# Nanobody variants against a bacterial MIP18 family-like domain-containing protein

The target was a bacterial MIP18 family-like domain-containing protein.

Target sequence: MKLREKIIQRLKEVIDPETLVDVVSMGLIKNLNVTEEGNVSLEFQPSSSVCPLALPLALDIENALKTLSEIRDLSVTIRDHQMAVELNRYLKKERE

Starting nanobody (the binder, numbered sequentially along its chain): QVQLVESGGGVVQTGDSLMLSCTVSGHTSNILVAGWFRQTPRKQREFVAAILVKEGLTIYGNSVKGRFTVSRDNAKNMVYLRMNSLKPEDTAVYFCAVYRRYPTPSGYYNTILYWGQGTQVTVSS

Predicted complex (target, then binder):
């Protein structure tokens, strides 16, 4: 199975606790890019611009993908949220 | 595992203020977000306000921004919603909610949402 397919299957295990539907089926994963070197980037678009789960779900996404040893570098960015700048700053801190 | 009990609801007049309280008890570790939702008979449950527990960041729904303030007392595991300049459209059942993170057997985390039973707020014209 190619790395891109493994990523999508793993992301289907990340459940939005409000809907009980996975983040892939809800269409919350945008612009997924996977290089042959294992560099992975994606954007997480919360269901609303005021979603209180934006940071927790972004962390859950990051944590789920870190279990895939083929990923060399991972970048998850929150988009289309009124607090996106602040939330992405916190997301960077949790990675470090 | 987590119990949420709301209090402070009631009947008030347009322009009044009201403060709701929520006691959070049980397994309170790994709570990432605490906040408030509301529901009217005609509409789906609406996000009101939340606080990110570790970061202290507050997030407000557009219809309440500038009028409502969410806060938390960490020592007492209490969550508050101060509602100022109340309008008839604020009439709803208000629910306290917390998002608790837990590890899965696969070695990563999921988040669980817990709800209180709600408290009625009615704003008369």
């Amino acid at each position: 199975m190619k790395l891109r397919e493994k990523i999508i299957q793993r992301l289907k295990e990340v459940i939005d606790p409000e809907t009980l539907v996975d983040v892939v089926s809800m269409g919350l994963i945008k612009n997924l890019n996977v290089t042959e070197e294992g560099n992975v980037s994606l954007e997480f678009q919360p269901s609303s611009s005021v979603c209180p789960l934006a940071l927790p779900l972004a962390l859950d996404i990051e944590n789920a993908l870190k279990t895939l040893s083929e990923i060399r570098d991972l970048s998850v960015t929150i988009r289309d949220h009124q607090m996106a700048v602040e939330l992405n700053r916190y997301l960077k801190k949790e990675r470090e | 595992q987590v119990q949420l009990v709301e209090s402070g609801g009631g009947v008030v007049q347009t322009g009044d203020s009201l403060m709701l309280s929520c006691t959070v008890s049980g397994h309170t570790s790994n709570i990432l977000v605490a906040g408030w939702f509301r529901q009217t008979p005609r509409k789906q449950r609406e996000f009101v306000a939340a606080i990110l527990v570790k970061e202290g960041l507050t997030i407000y729904g557009n219809s309440v921004k500038g009028r409502f303030t969410v806060s938390r007392d960490n020592a007492k595991n209490m969550v508050y919603l101060r509602m100022n300049s109340l309008k008839p459209e604020d009439t709803a059942v208000y629910f306290c909610a917390v998002y608790r993170r837990y590890p899965t057997p696969s070695g990563y985390y999921n988040t669980i949402l817990y709800w209180g039973q709600g408290t009625q707020v009615t704003v008369s014209s």

All structures and binding effects reported here were computed predictions, not measurements.

(1) Isoleucine in place of the binder's Leu32, in CDR1, raised predicted affinity. Both side chains rested against the target's Pro56, so the contacts did not clearly explain the gain. Elsewhere, the binder's Tyr60 gained a backbone hydrogen bond to target Gln82, while its Thr111 lost a hydrogen bond to target Asp60. This variant became the current lead.

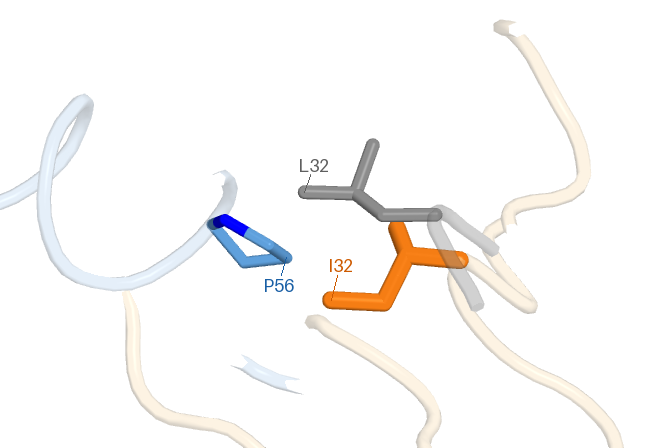
Isoleucine (orange) in place of Leu32 (gray), with the target's Pro56 (blue). Only one of the repeated predictions is pictured each time, with dashes for its possible hydrogen bonds; the description keeps to bonds found in a majority of the models.

(2) Glutamate in place of Leu52 in CDR2, with glutamine for Asn110 and lysine for Ile112 in CDR3, outperformed the current lead in silico. Glu52 kept the leucine's contact with target Leu55, and Lys112 only grazed target Pro17. Whereas Asn110 had lacked a stable partner, the longer Gln110 hydrogen-bonded to the target backbone at Glu13 and Ile15. That added reach was a plausible but untested source of the gain. All three changes were carried forward.

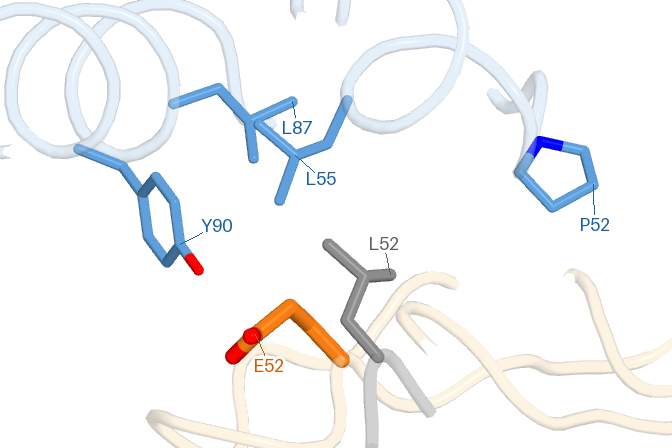
Glutamate in place of Leu52, with target Pro52, Leu55, Leu87 and Tyr90.

(3) With valine in place of Ile32, arginine for Thr58 in CDR2 and serine for Tyr109 in CDR3, predicted affinity fell sharply. Val32 still met target Pro56, and Arg58, like the threonine, hardly reached target Met83. Ser109 gave up the tyrosine's packing and backbone hydrogen bond with target Asn63. This was the most visible loss, but no single change could be blamed, and none was kept.

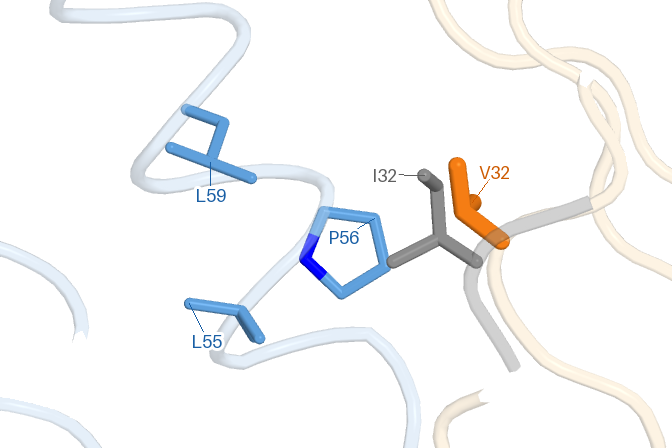
Valine in place of Ile32, with target Leu55, Pro56 and Leu59.

(4) Lysine in place of Tyr99, alanine for Thr111 and aspartate for Leu113, all in CDR3, were together predicted to be strongly deleterious. The variant could not be placed reliably on the target. In the current lead, which was retained, all three residues had lain against target Pro17. Tyr99 had also covered target Pro52 and Leu53 and hydrogen-bonded to Glu18, Thr111 had hydrogen-bonded to target Asp60, and Leu113 had touched target Glu18. Charged side chains probably suited this largely nonpolar patch poorly, and Asp113 may have been repelled by Glu18.

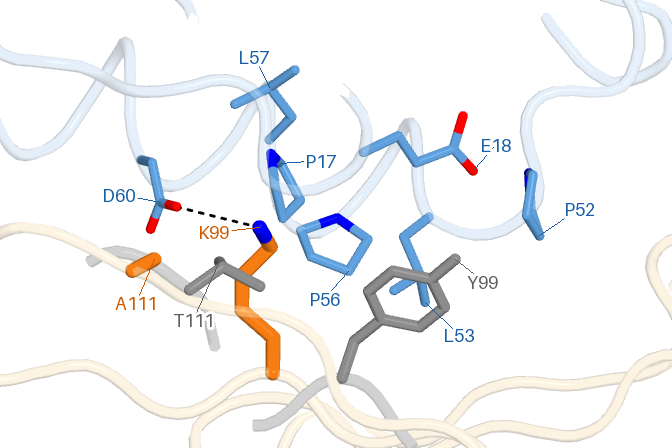
Lysine in place of Tyr99 and alanine in place of Thr111, with target Pro17, Glu18, Pro52, Leu53, Pro56 and Asp60.

(5) A variant with glutamate in place of Ile59 in CDR2 and tyrosine for Arg101 in CDR3 underperformed badly in silico. Ile59 had sat against target Val50, His81 and Gln82, whereas Glu59 lay by target Pro52 and near the like-charged Glu18. Tyr101 gave up the arginine's salt bridge with target Asp60 and contacted Leu55, Leu59 and Tyr90. The new partners indicated a shifted pose, to which either change could have contributed. Both were dropped.

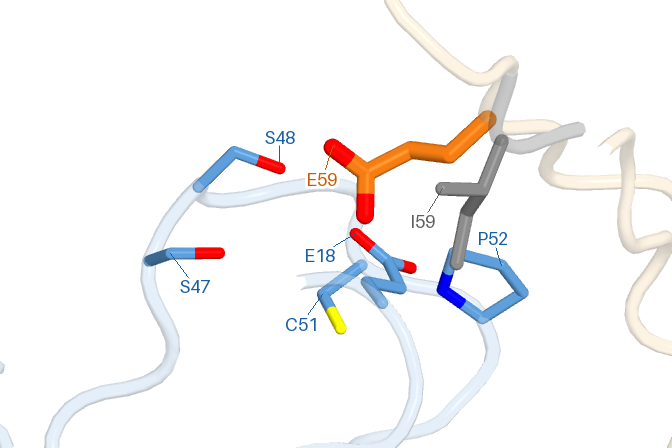
Glutamate in place of Ile59, with the previous binder overlaid on the new pose, near target Glu18, Ser47, Ser48, Cys51 and Pro52.

(6) Glutamate in place of Arg101, phenylalanine for Tyr108 and valine for Lys112, all in CDR3, lowered predicted affinity. Phe108 preserved the tyrosine's packing on target Arg10, Glu13, Asn63, Ala64 and Thr67 but had no hydroxyl to bond with Glu13. Val112 remained peripheral. Glu101 put a negative charge beside target Asp60, where a salt bridge had been, making repulsion a likely contributor. The current lead stood.

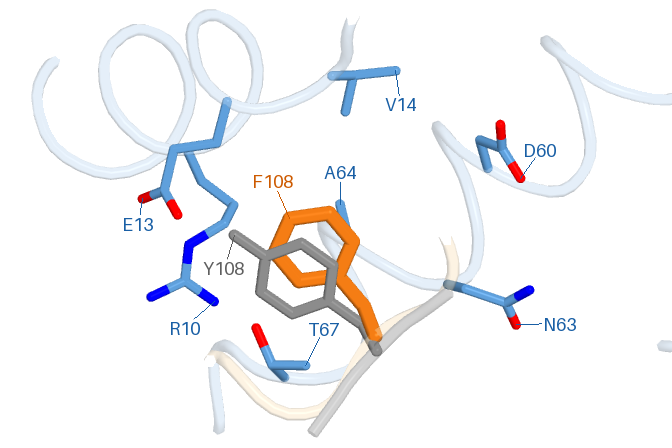
Phenylalanine in place of Tyr108, with target Arg10, Glu13, Asn63, Ala64 and Thr67.

(7) Alanine in place of Ile32, combined with asparagine for both Tyr99 and Tyr108, caused a large fall in predicted affinity. Ala32 no longer reached target Pro56. Asn99 touched that proline but left the tyrosine's site on target Pro17, Glu18, Pro52 and Leu53. Asn108 still hydrogen-bonded to target Glu13 but packed only on Ala64. The smaller side chains together probably buried too little nonpolar surface, and the variant was set aside.

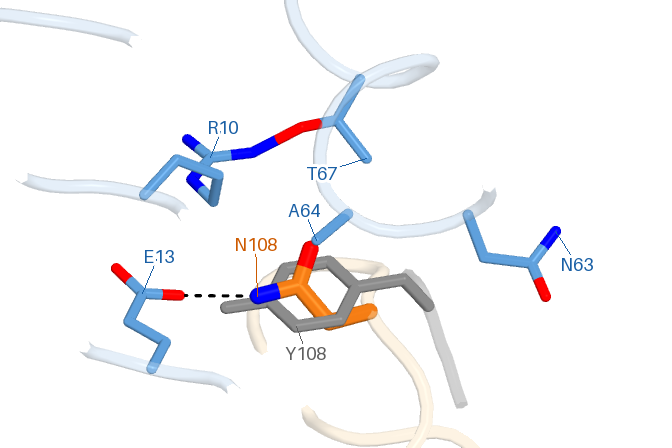
Asparagine in place of Tyr108, with target Arg10, Glu13, Asn63, Ala64 and Thr67.

(8) Isoleucine in place of both Leu57 in CDR2 and Leu113 in CDR3 was predicted to be beneficial. Ile113 kept the leucine's contacts with target Pro17 and Glu18. Ile57 kept those with target Met83 and Glu86 and added Leu87 and Tyr90, suggesting that its branching fitted this helix better, although neither change was tested alone. Both entered the current lead.

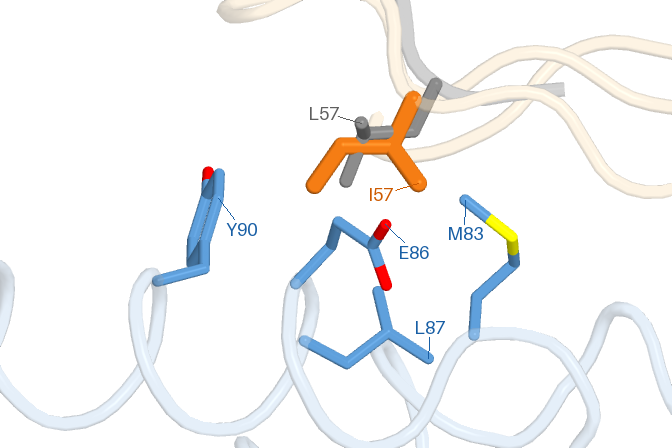
Isoleucine in place of Leu57, with target Met83, Glu86, Leu87 and Tyr90.

(9) Tyrosine in place of Glu52, lysine for Tyr108 and threonine for Tyr109 reduced predicted affinity substantially. In the current lead, Glu52 had packed on target Leu55 and Tyr90 and hydrogen-bonded to the latter. Tyr52 left Tyr90, bonded to the target backbone at Pro52 and Leu55, and may have crowded the binder's Ile32 and Val33, which both lost contacts. Lys108 merely brushed target Glu13, and Thr109 lost target Asn63. The individual effects were not resolved, and all three changes were discarded.

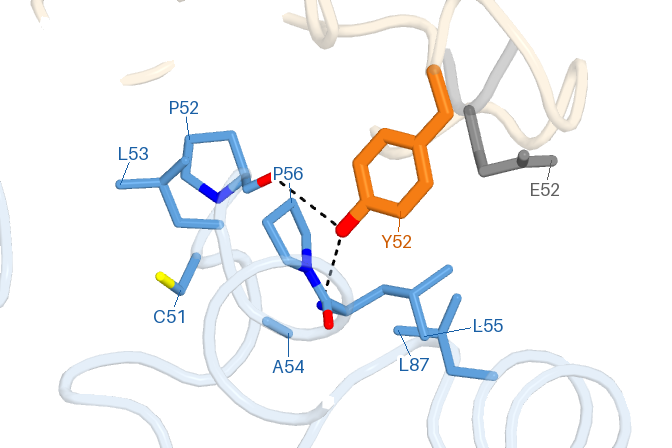
Tyrosine in place of Glu52, with target Pro52, Leu55, Pro56 and Leu87.

(10) Tyrosine in place of Arg101, this time alone, was predicted to be strongly deleterious. The ring still touched target Leu59, but the arginine's hydrogen bond to that residue's backbone and its salt bridge with target Asp60 were gone. The binder's Tyr108 also stopped packing on target Glu13, and its Tyr109 left target Asn63, suggesting that the rigid ring disturbed the seating of CDR3. Arg101 was retained.

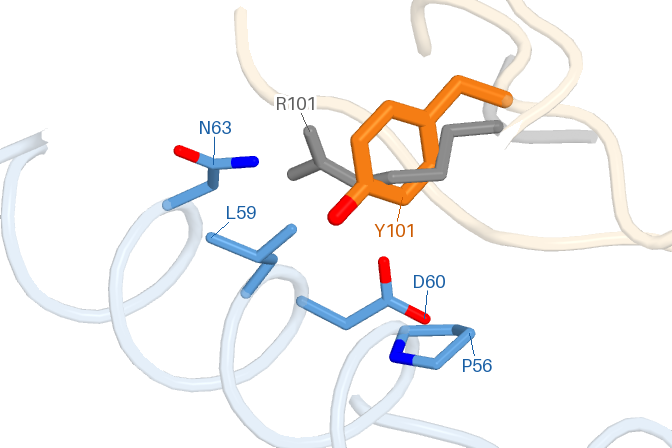
Tyrosine in place of Arg101, with target Pro56, Leu59, Asp60 and Asn63.

(11) Methionine in place of Ala34 in CDR1 and glutamate for Thr58 left predicted affinity essentially unchanged. Neither residue at position 34 engaged the target, and both at position 58 only skirted target Gln82 and Met83. Added bulk and charge apparently mattered little at these sites. The changes were not adopted.

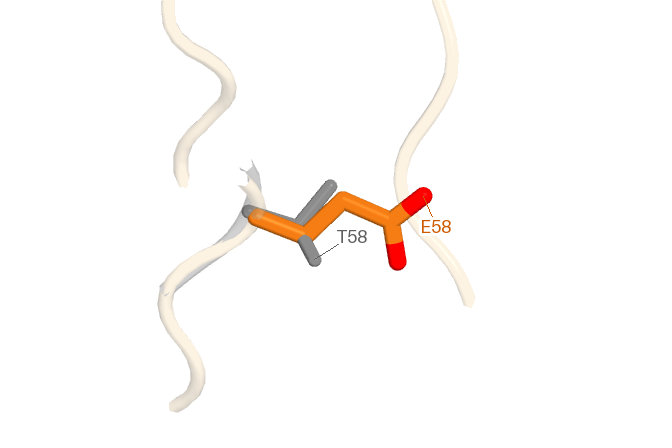
Glutamate in place of Thr58, with no target residue near enough to be shown.

(12) With phenylalanine in place of Ile32 and asparagine for Ser106 in CDR3, the binder fell far short of the current lead in silico. Asn106 hydrogen-bonded to target Glu13, which the serine had scarcely reached. Phe32 kept target Pro56 but traded Leu55 for Leu59, and the binder's Arg101 lost its packing on Leu59. The larger ring may have intruded on the arginine's space, though it was not tested separately. Neither change was kept.

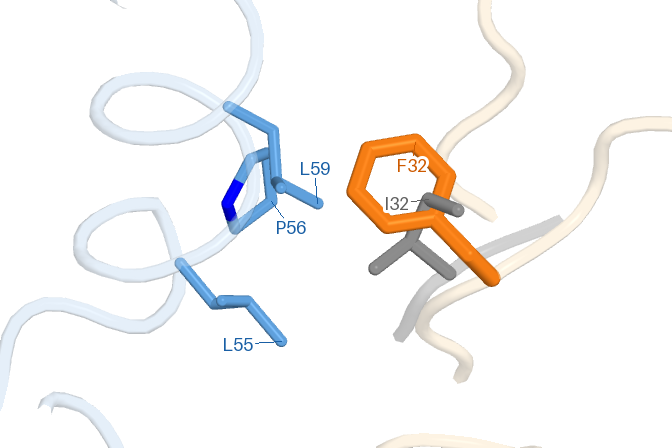
Phenylalanine in place of Ile32, with target Leu55, Pro56 and Leu59.

(13) Alanine in place of Arg100 and serine for Thr104, both in CDR3, were predicted to be neutral. Neither position had a lasting target contact before or after, consistent with this tolerance. The binder's Tyr108 switched its hydrogen bond from target Glu13 to Arg10 without evident cost. The current lead was unchanged.

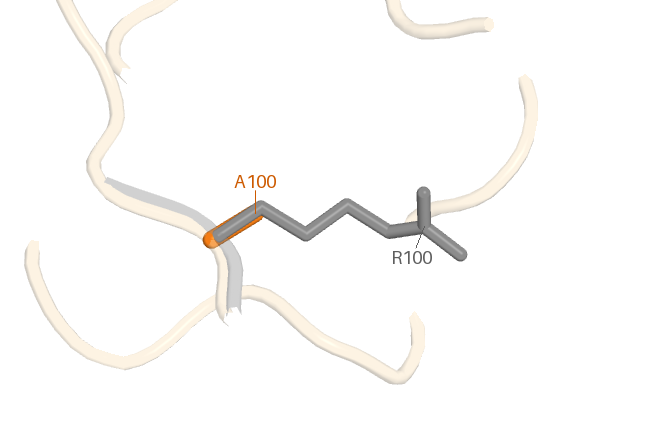
Alanine in place of Arg100, with no target residue in drawing range.

(14) Glutamate in place of Thr58, paired with serine for Thr104, performed on a par with the current lead in silico. Glu58 stayed at the fringe of target Gln82 and Met83, and Ser104 stayed off the target. With no contact gained or lost, the pair was not carried forward.

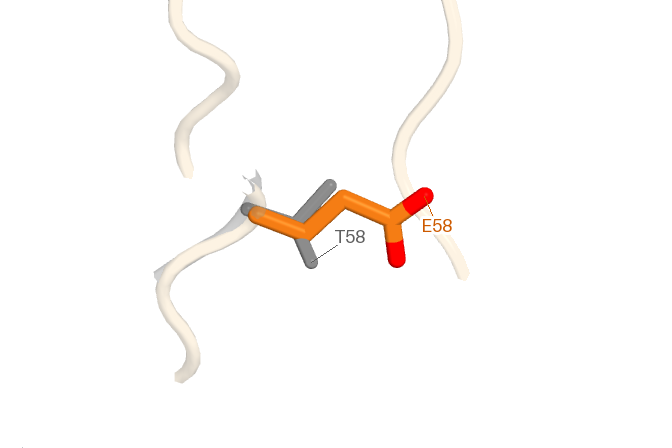
Glutamate in place of Thr58, with no target residue close enough to appear.

(15) Glutamate in place of Thr58 with alanine for Arg100 made no appreciable difference to predicted affinity. Both positions remained marginal or out of contact, so the more negative net charge apparently counted for little. The binder's Gln110 exchanged its hydrogen bond to the target's Glu13 backbone for packing on Ile15. The current lead was kept.

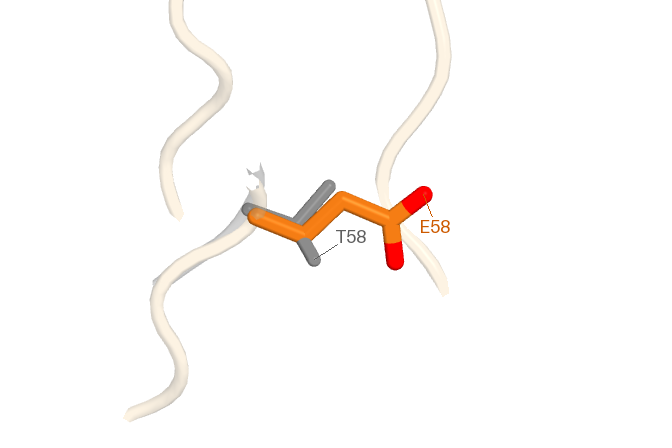
Glutamate in place of Thr58, shown without target residues because none lay nearby.

(16) Valine in place of Tyr108 was predicted to be neutral. Val108 still packed on target Glu13 and Ala64 but lost Arg10, Asn63, Thr67 and the hydrogen bond to Glu13. The tyrosine's broad footprint therefore seemed dispensable, and the losses in variants 6, 7 and 9 could not be ascribed simply to its removal. Tyr108 remained in the current lead.

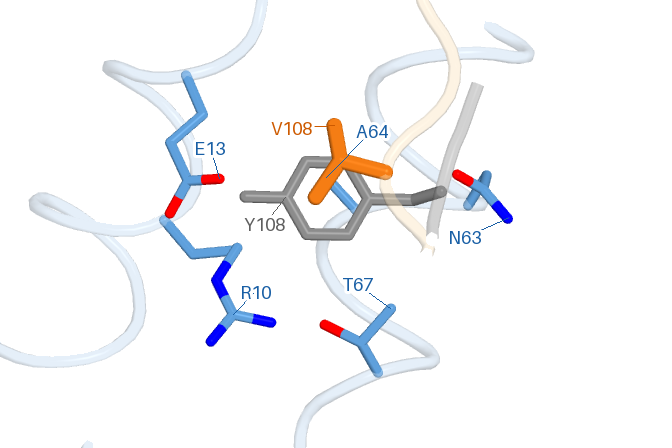
Valine in place of Tyr108, with target Arg10, Glu13, Asn63, Ala64 and Thr67.

(17) With serine in place of Arg101, predicted affinity held steady. Ser101 lost the salt bridge with target Asp60 and all contact with target Leu59, and the binder's Tyr109 again left target Asn63. Because these losses were tolerated, they could not by themselves explain variant 10, where the tyrosine's bulk or shape was the likelier cause. The serine was not adopted.

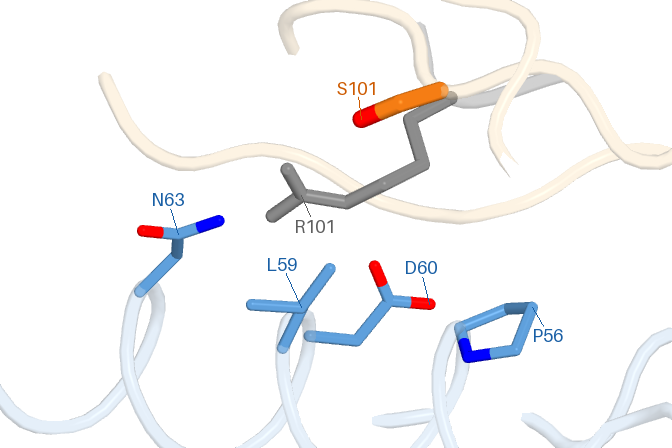
Serine in place of Arg101, with target Pro56, Leu59, Asp60 and Asn63.

Variant 8 was the best design overall, with a confidently modelled interface and a predicted affinity far above that of the starting nanobody. It carried Ile32, Glu52, Ile57, Gln110, Lys112 and Ile113.

Final sequence: QVQLVESGGGVVQTGDSLMLSCTVSGHTSNIIVAGWFRQTPRKQREFVAAIEVKEGITIYGNSVKGRFTVSRDNAKNMVYLRMNSLKPEDTAVYFCAVYRRYPTPSGYYQTKIYWGQGTQVTVSS

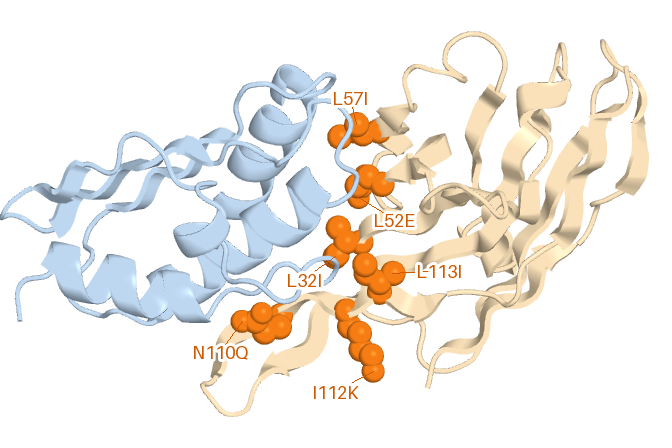
The final complex, with the target in pale blue, the binder in pale orange and side chains that differ from the start as orange spheres.

The predictions favored nonpolar cover of the target's proline-rich surface. The binder's Ile32 and Val33 lay on target Pro56, its Phe47 and Ile59 on Val50, its Tyr99 on Pro52 and Leu53, and its Thr111 and Ile113 on Pro17. Isoleucine was preferred to leucine at position 32, and appeared suited to position 57, against the target's Glu86 to Tyr90 helical segment. Polar contacts bordered this core: binder Glu52 with target Tyr90, Lys54 with Glu94, Glu55 with Lys93, Thr111 with Asp60, and Gln110 with the backbone at Glu13 and Ile15. Their individual worth was not established.

The clearest substitution to avoid was tyrosine at binder position 101, where arginine or a small serine was accepted. Combined changes also argued, less directly, against acidic residues facing target Glu18 or Asp60, against smaller or aromatic residues at binder position 32, and against giving up the tyrosines at 99 and 109. Position 108 tolerated valine, and the changes tolerated at peripheral positions 34, 58, 100 and 104 brought no gain. Overall, the predictions favored well-fitted hydrophobic side chains in the core, with no excess bulk and no like charges at its edges.